Scientist: The target is a cupin domain-containing protein from Alphaproteobacteria, possibly just one domain of it. Its sequence is: MMIIRADEINDTGPKPQAFDIERATRDNKNYRTVAWSGRYLQVTLMSIPVGGDIGLEMHPETDQFLRLDAGHGRVQMGTAKHRLPFEQTVSNGWCVLVPAGTWHNITNIGTVPMHVYAI

The starting design is a 90-residue minibinder: MPYSDEELRRLEEESPQPGLVRDLLRQARENSSGANAVYFREVLDVLFPGGVSEALFRALEAELAAGAEKYDSDNLAAGAEILRERWRAR

Co-folded model of the target and the binder:
């Protein structure tokens, strides 16, 4: 389990690293934990409470990969901030691929915390 | 960018919680996933009891506000507002 506090943040990037990301993601207790930051990518782990979401965002220059390792979510995506016509329910083992410039959110529609990692 | 990388690094190093400061500044500059109001409340509720200098507050506020505009981000705008609330209540 990774616990996030200023003194306990252990983002070892950009040093070489390997870890069990499925276990780390499921064991993460924080809303958002930075697991590794490199020059070209950052790995974050999230625990989203029931009824919560990752937050509507758009990344103009980067594609994003997200994966659920626990729980149930609703993915919404679109090219306009307030019009998200792509909709898909997702669960453990699903990935979500977000092209650069795409507004997106994932909402926890389940009954337990949704555990997600993002790259 | 409101602040130079060297200025931000100095503020981070001077903070009692440099890891949290680094993460907040990274969110403002990069708009990484999962940085919404819940995240900002969690982080700032840890950061403020340890002490936030006026210099650190001004830098964080400026960087978050600039990021909110750059990315059209309601999440970063919320982060800046939560930061201002905690500053006023300190």
């Amino acid at each position: 389990m990774m616990i996030i506090r200023a003194d306990e943040i252990n983002d070892t990037g950009p040093k070489p690293q390997a870890f069990d990301i499925e276990r780390a993601t499921r064991d993460n207790k924080n809303y958002r934990t930075v697991a590794w930051s490199g020059r070209y990518l950052q790995v974050t782990l999230m625990s989203i409470p029931v009824g919560g979401d990752i937050g509507l965002e758009m990344h103009p220059e980067t594609d994003q990969f997200l994966r659920l390792d626990a729980g149930h979510g609703r993915v919404q995506m679109g090219t306009a901030k307030h019009r998200l016509p792509f909709e898909q329910t997702v669960s453990n083992g699903w990935c979500v691929l977000v092209p650069a410039g795409t507004w997106h959110n994932i909402t926890n529609i389940g009954t337990v915390p949704m555990h997600v990692y993002a790259i | 960018m409101p602040y130079s990388d060297e200025e931000l690094r100095r503020l981070e190093e001077e903070s009692p919680q440099p890891g949290l400061v680094r993460d907040l500044l990274r969110q403002a500059r990069e708009n990484s996933s999962g940085a919404n109001a819940v995240y900002f409340r969690e982080v700032l509720d840890v950061l403020f009891p340890g002490g936030v200098s006026e210099a650190l507050f001004r830098a964080l506020e400026a960087e978050l506000a600039a990021g909110a505009e750059k990315y059209d981000s309601d999440n970063l705008a919320a982060g800046a507002e939560i930061l201002r609330e905690r500053w006023r209540a300190r």

Where does it sit?

Colleague: Against a patch of strands and loops that includes the target's Tyr31, Arg32, Gln42, His59, Gln64 and Lys81. The binder meets it mainly with helices 2 to 5 and their connecting loops. The structures and all effects on binding are computed, not measured.

Scientist: Each round mutates the parent, the best binder so far. What does p.Asp72Gln do?

Colleague: Predicted binding is weaker. Asp72, in the binder's loop before helix 5, forms a salt bridge with target Lys81. Glutamine keeps the backbone hydrogen bond to that lysine and the packing against target Trp103, but it is neutral, and the lost charge pairing probably explains the drop.

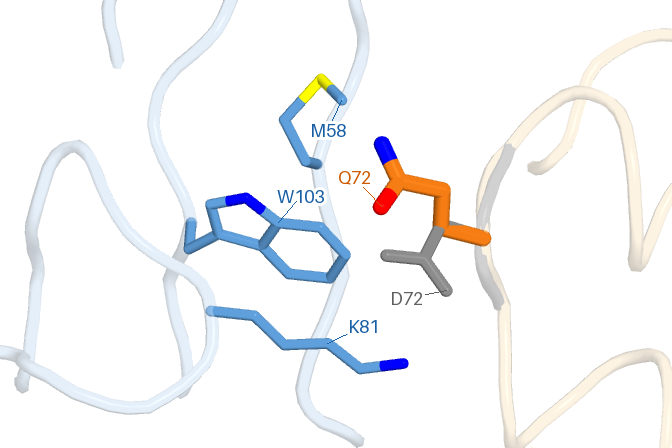
Binder mutation p.Asp72Gln, with the old side chain in gray, the new one in orange, and target Met58, Lys81 and Trp103 in blue. Only one of the repeated predictions is pictured each time, with dashes for its possible hydrogen bonds; some don't hold up in repeat predictions, and the text doesn't count them.

Scientist: And p.Ser32Gly?

Colleague: The predicted effect is positive, so this becomes the parent. Ser32, in the binder's loop after helix 2, hydrogen-bonds to target Gln42, whereas glycine only grazes the target. Binder Ser33 also loses its bond to target His59. However, binder Arg26 now reaches target Gly38 and Gln42, and binder Gln27 bonds to target Arg32. Glycine's flexibility may let helix 2 settle closer.

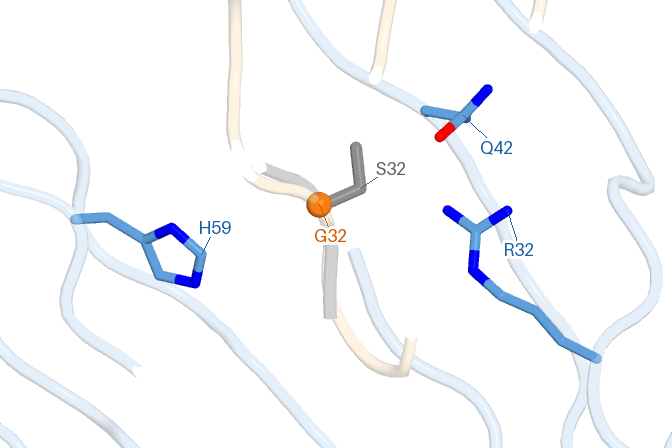
Binder p.Ser32Gly with target Arg32, Gln42 and His59.

Scientist: What about p.Gly34Phe, in the same loop?

Colleague: It is predicted to be very harmful. Binder Gly34 lies close to target Tyr31, Arg32, Met46, Ile54 and Glu57, touching them only lightly. With phenylalanine, no reliable binding arrangement emerges. A rigid aromatic ring may be too bulky there.

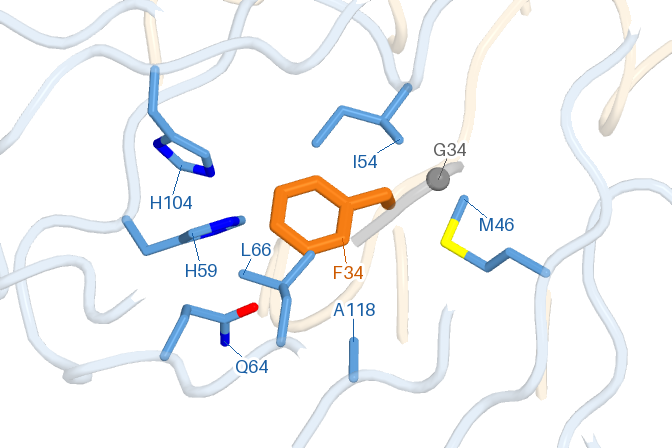
Binder p.Gly34Phe with target Met46, Ile54, His59, Gln64 and His104.

Scientist: How does p.Asp74Pro fare?

Colleague: Predicted binding is much weaker. Asp74, in binder helix 5, also forms a salt bridge with target Lys81. Proline removes that charge and constrains the backbone, and either could be why the complex becomes uncertain.

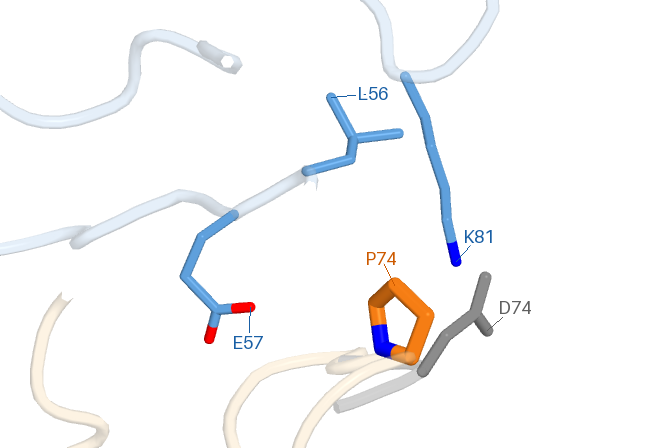
Binder p.Asp74Pro with target Leu56, Glu57 and Lys81.

Scientist: Take p.Arg26Leu/p.Ser33Arg together.

Colleague: The predicted effect is negative. In binder helix 2, Leu26 gives up arginine's hydrogen bond to the target's Gly38 backbone and hardly meets target Gln42. In the loop, Arg33 keeps the backbone bond to target Arg32 but packs against target Gln64, where serine made a hydrogen bond. Both mutations cost polar contacts, so I can't apportion the blame.

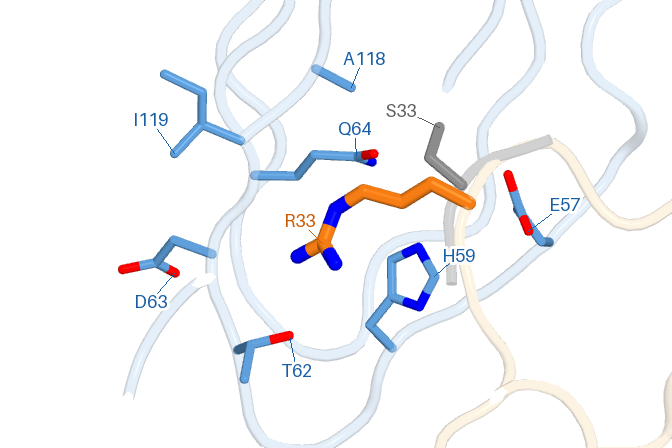
Binder p.Ser33Arg with target Glu57, His59, Thr62 and Gln64.

Scientist: What happens with p.Leu20Ala/p.Val43Met?

Colleague: Predicted binding is far weaker, with no dependable placement of the binder. In the parent, Leu20 of helix 2 brushes target Ile4, and Val43 of helix 3 packs against it. Shrinking one and lengthening the other might disturb that hydrophobic contact or the binder's own packing.

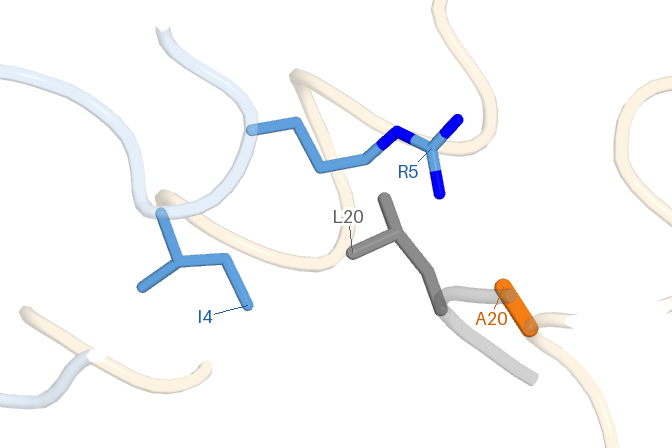
Binder p.Leu20Ala, laid onto the parent's pose, with target Ile4 and Arg5.

Scientist: And p.Ser33Tyr by itself?

Colleague: That is predicted to be harmful. Tyrosine keeps the backbone bond to target Arg32 and packs against target Thr44, but serine's bond to target Gln64 goes. Binder Gln27 and Asn36 also lose hydrogen bonds, as they do in the variant containing Arg33. A large side chain here seems to disturb its neighbors.

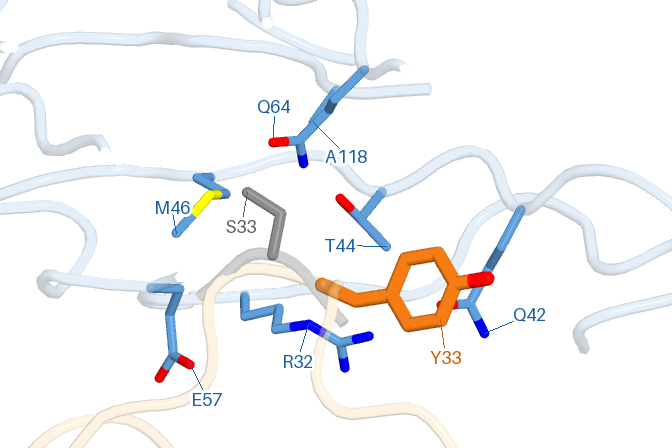
Binder p.Ser33Tyr with target Arg32, Gln42, Thr44 and Gln64.

Scientist: What comes of p.Asp23Glu/p.Gln27Leu?

Colleague: Predicted binding is stronger, and both mutations carry forward. They sit in binder helix 2. Glu23 retains aspartate's salt bridge to target Arg32 and hydrogen bond to target Gln42, and its longer chain adds packing against target Val34. Leu27 gives up glutamine's bonds to target Arg32 and Gln42 and only skims the arginine. Farther away, binder Asn31, Ser73 and Asn75 gain hydrogen bonds to target Glu57. The benefit may come from this broader adjustment, and neither mutation can take sole credit.

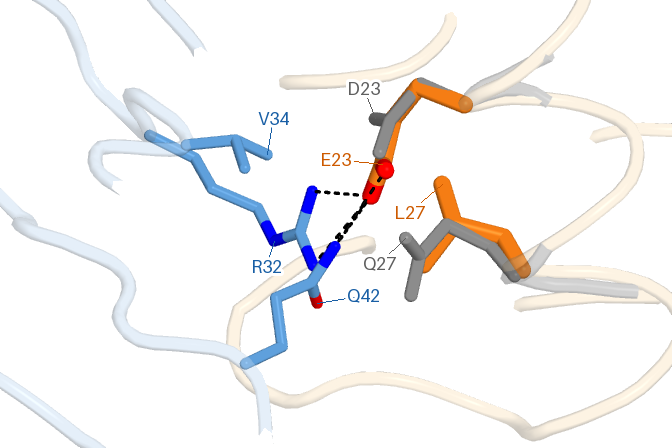
Binder p.Asp23Glu/p.Gln27Leu with target Arg32, Val34 and Gln42.

Scientist: Then what about p.Leu27Phe?

Colleague: The predicted effect is strongly negative, and no convincing complex forms. Leucine's light contact with target Arg32 doesn't explain so large a drop, though the broader ring may not fit beside that arginine.

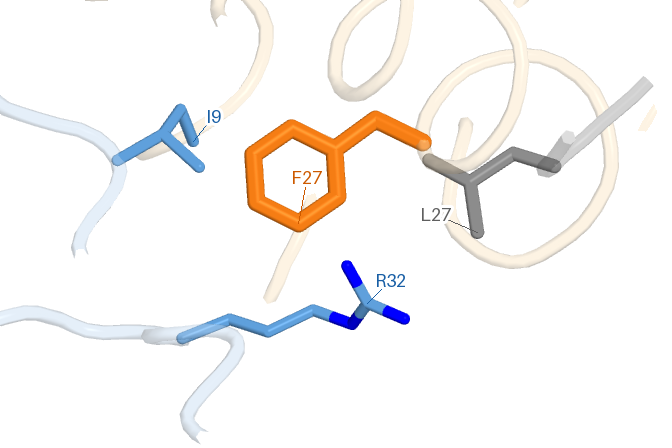
Binder p.Leu27Phe, laid onto the parent's pose, with target Ile9 and Arg32.

Scientist: How about p.Asp74Tyr/p.Asn75Arg?

Colleague: The pair is predicted to be very harmful, leaving the binder's position uncertain. In the parent's helix 5, Asp74 pairs with target Lys81, while Asn75 bonds to target Glu57 and the Leu56 backbone. Tyrosine removes a negative charge and arginine adds a positive one near that lysine, and both are bulkier. Either could be responsible.

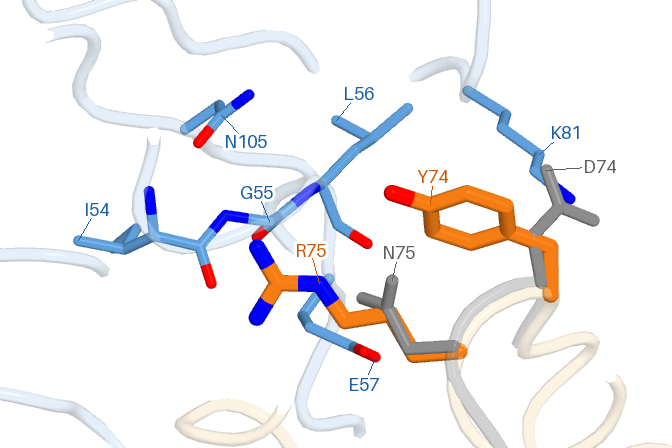
Binder p.Asp74Tyr/p.Asn75Arg, laid onto the parent's pose, with target Leu56, Glu57 and Lys81.

Scientist: What does p.Gly19Asn/p.Leu20Asn do?

Colleague: It is predicted to be harmless, with no real gain, so the parent stays. The original helix 2 residues just brush target Ile9. Binder Asn19 now contacts target Glu8, and Asn20 bonds to the target's Asp7 backbone. Meanwhile target Glu57 loses its bonds to binder Asn31, Ser73 and Asn75 and gains one to the binder's Gly34 backbone. The gains and losses may cancel.

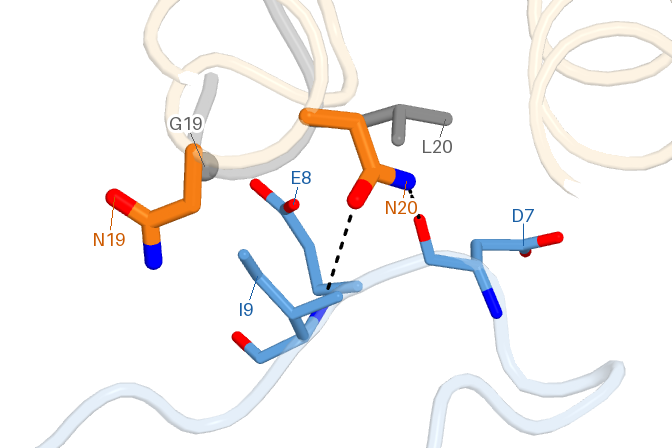
Binder p.Gly19Asn/p.Leu20Asn with target Asp7, Glu8 and Ile9.

Scientist: And p.Val38Ile/p.Asp74Pro?

Colleague: Predicted binding is weaker. Ile38, in binder helix 3, keeps valine's packing on target Tyr31 and also reaches target Pro49. Pro74 rests against target Lys81 without the salt bridge, and the bonds around target Glu57 rearrange. Proline is the likelier culprit, given its earlier result alone. The drop is smaller here, but the parent differs, so isoleucine isn't necessarily compensating.

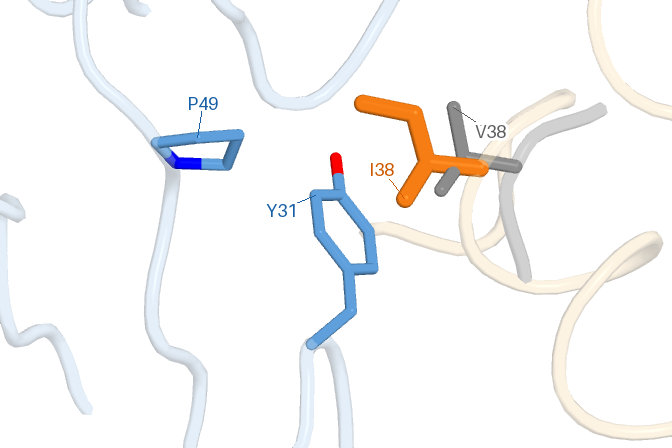
Binder p.Val38Ile with target Tyr31 and Pro49.

Scientist: What is the result for p.Ser33Leu/p.Ser73Trp?

Colleague: A large negative predicted effect, with no trustworthy arrangement of the complex. In the parent's loops, Ser33 hydrogen-bonds to target Gln64 and Ser73 to target Glu57. Both replacements trade a small hydroxyl side chain for hydrophobic bulk. That fits the earlier trouble at position 33, though tryptophan may contribute too.

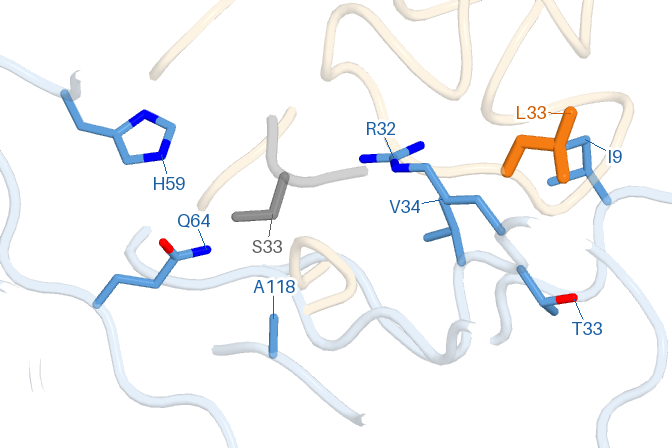
Binder p.Ser33Leu, laid onto the parent's pose, with target Arg32, His59 and Gln64.

Scientist: How does p.Asn31His/p.Gly34Arg turn out?

Colleague: Predicted binding is much weaker. Binder Asn31 bonds to target Glu57 and the Met58 backbone, whereas histidine merely grazes target His59. Arg34 reaches target Met46 and Gln64, but the binder shifts, and its Ser33 loses the bonds to target Arg32 and Gln64. The long arginine may push the loop out of place, although histidine's lost bonds could matter as much.

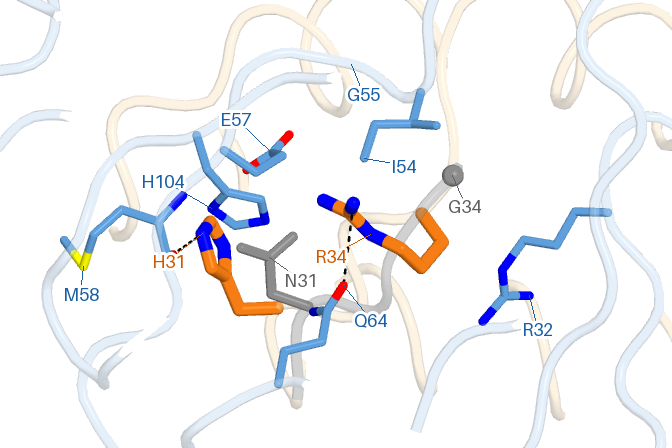
Binder p.Asn31His/p.Gly34Arg with target Arg32, Glu57, Met58 and Gln64.

Scientist: What about p.Leu27Gln/p.Glu42Asp?

Colleague: These are predicted to be very harmful, and the binder finds no reliable position. The parent's Leu27 only skims target Arg32, and its Glu42, in helix 3, only skims target Tyr31. Those contacts don't explain the result, especially as earlier parents accommodate Gln27.

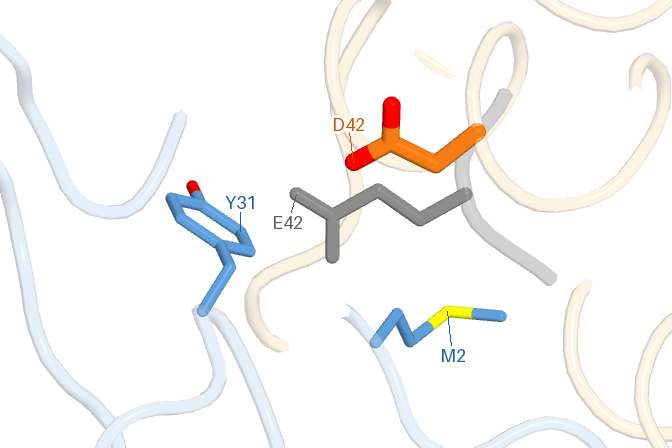
Binder p.Glu42Asp with target Met2 and Tyr31.

Scientist: And p.Leu20Val/p.Glu23Asp?

Colleague: The predicted effect is negative. Binder Val20 loses leucine's faint contact with target Ile9. Asp23 keeps the salt bridge to target Arg32 but no longer reaches target Val34 or Gln42, although binder Arg26 regains its bond to target Gly38. This suggests that glutamate's extra length is useful, but valine may share the blame.

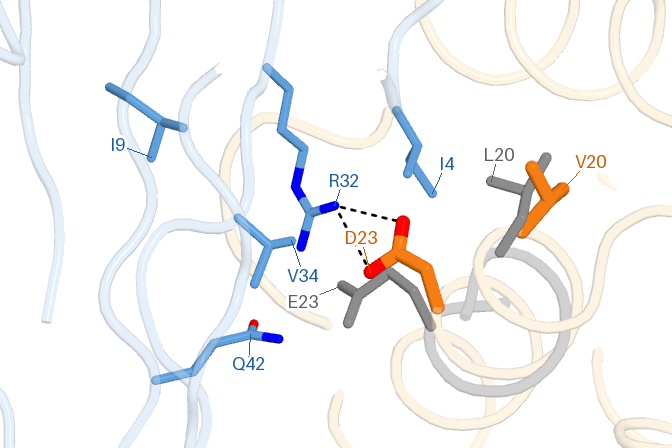
Binder p.Leu20Val/p.Glu23Asp with target Ile9, Arg32, Val34 and Gln42.

Scientist: What does p.Glu14Ser/p.Gly34Asp do?

Colleague: It is predicted to be helpful, and both mutations are kept. Position 14, in binder helix 1, makes no lasting target contact before or after. Asp34 replaces glycine's glancing contacts with hydrogen bonds to target His59, Gln64 and His104, plus a backbone bond to target Arg32. Binder Ser33 gives up its bond to target Gln64 and its backbone bond to target Arg32, and now bonds to that arginine differently and to target Gln42. A short carboxylate seems to suit this polar pocket where phenylalanine and arginine may be too large. Aspartate is the likely contributor, though it isn't tested alone.

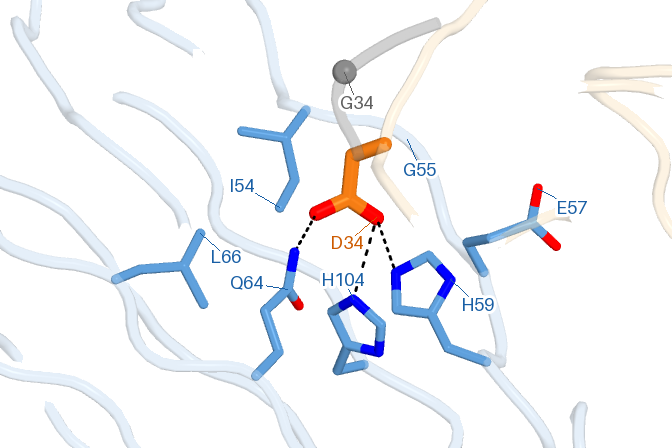
Binder p.Gly34Asp with target Glu57, His59, Gln64 and His104.

Scientist: Which design is best overall?

Colleague: That one, carrying p.Glu14Ser/p.Asp23Glu/p.Gln27Leu/p.Ser32Gly/p.Gly34Asp. Its predicted binding is much stronger than the starting design's, and its interface is modelled with confidence. Its sequence is: MPYSDEELRRLEESSPQPGLVRELLRLARENGSDANAVYFREVLDVLFPGGVSEALFRALEAELAAGAEKYDSDNLAAGAEILRERWRAR

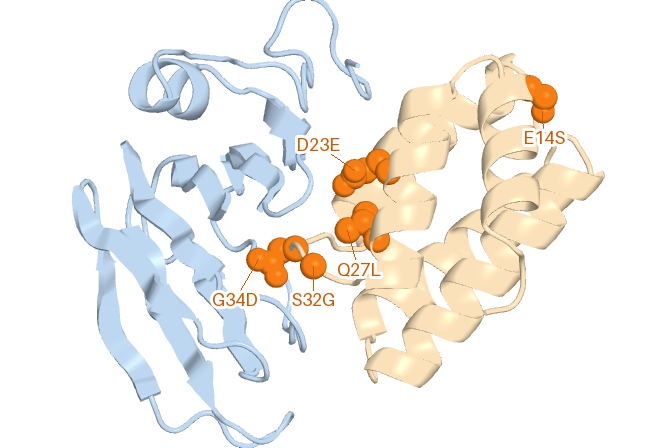
The final complex, with the target in pale blue, the binder in pale orange, and side chains that differ from the start as orange spheres.

Scientist: So what does this target want from a binder?

Colleague: The predictions favor acidic side chains in specific places: binder Glu23 against target Arg32, Asp34 among target His59, Gln64 and His104, and Asp72 and Asp74 beside target Lys81. They favor a compact central loop, with glycine at 32 and serine at 33. The best design also keeps small polar binder residues, Asn31, Ser73 and Asn75, around target Glu57. Its packing comes from binder Asn36 and Val38 on target Tyr31, Leu27 and Tyr39 on target Arg32, and Tyr71 on target Pro60.

They disfavor large side chains at binder positions 33 and 34, phenylalanine at 27, proline at 74, and losing the negative charges near target Lys81. Where the evidence comes only from paired mutations, treat each individual preference as tentative.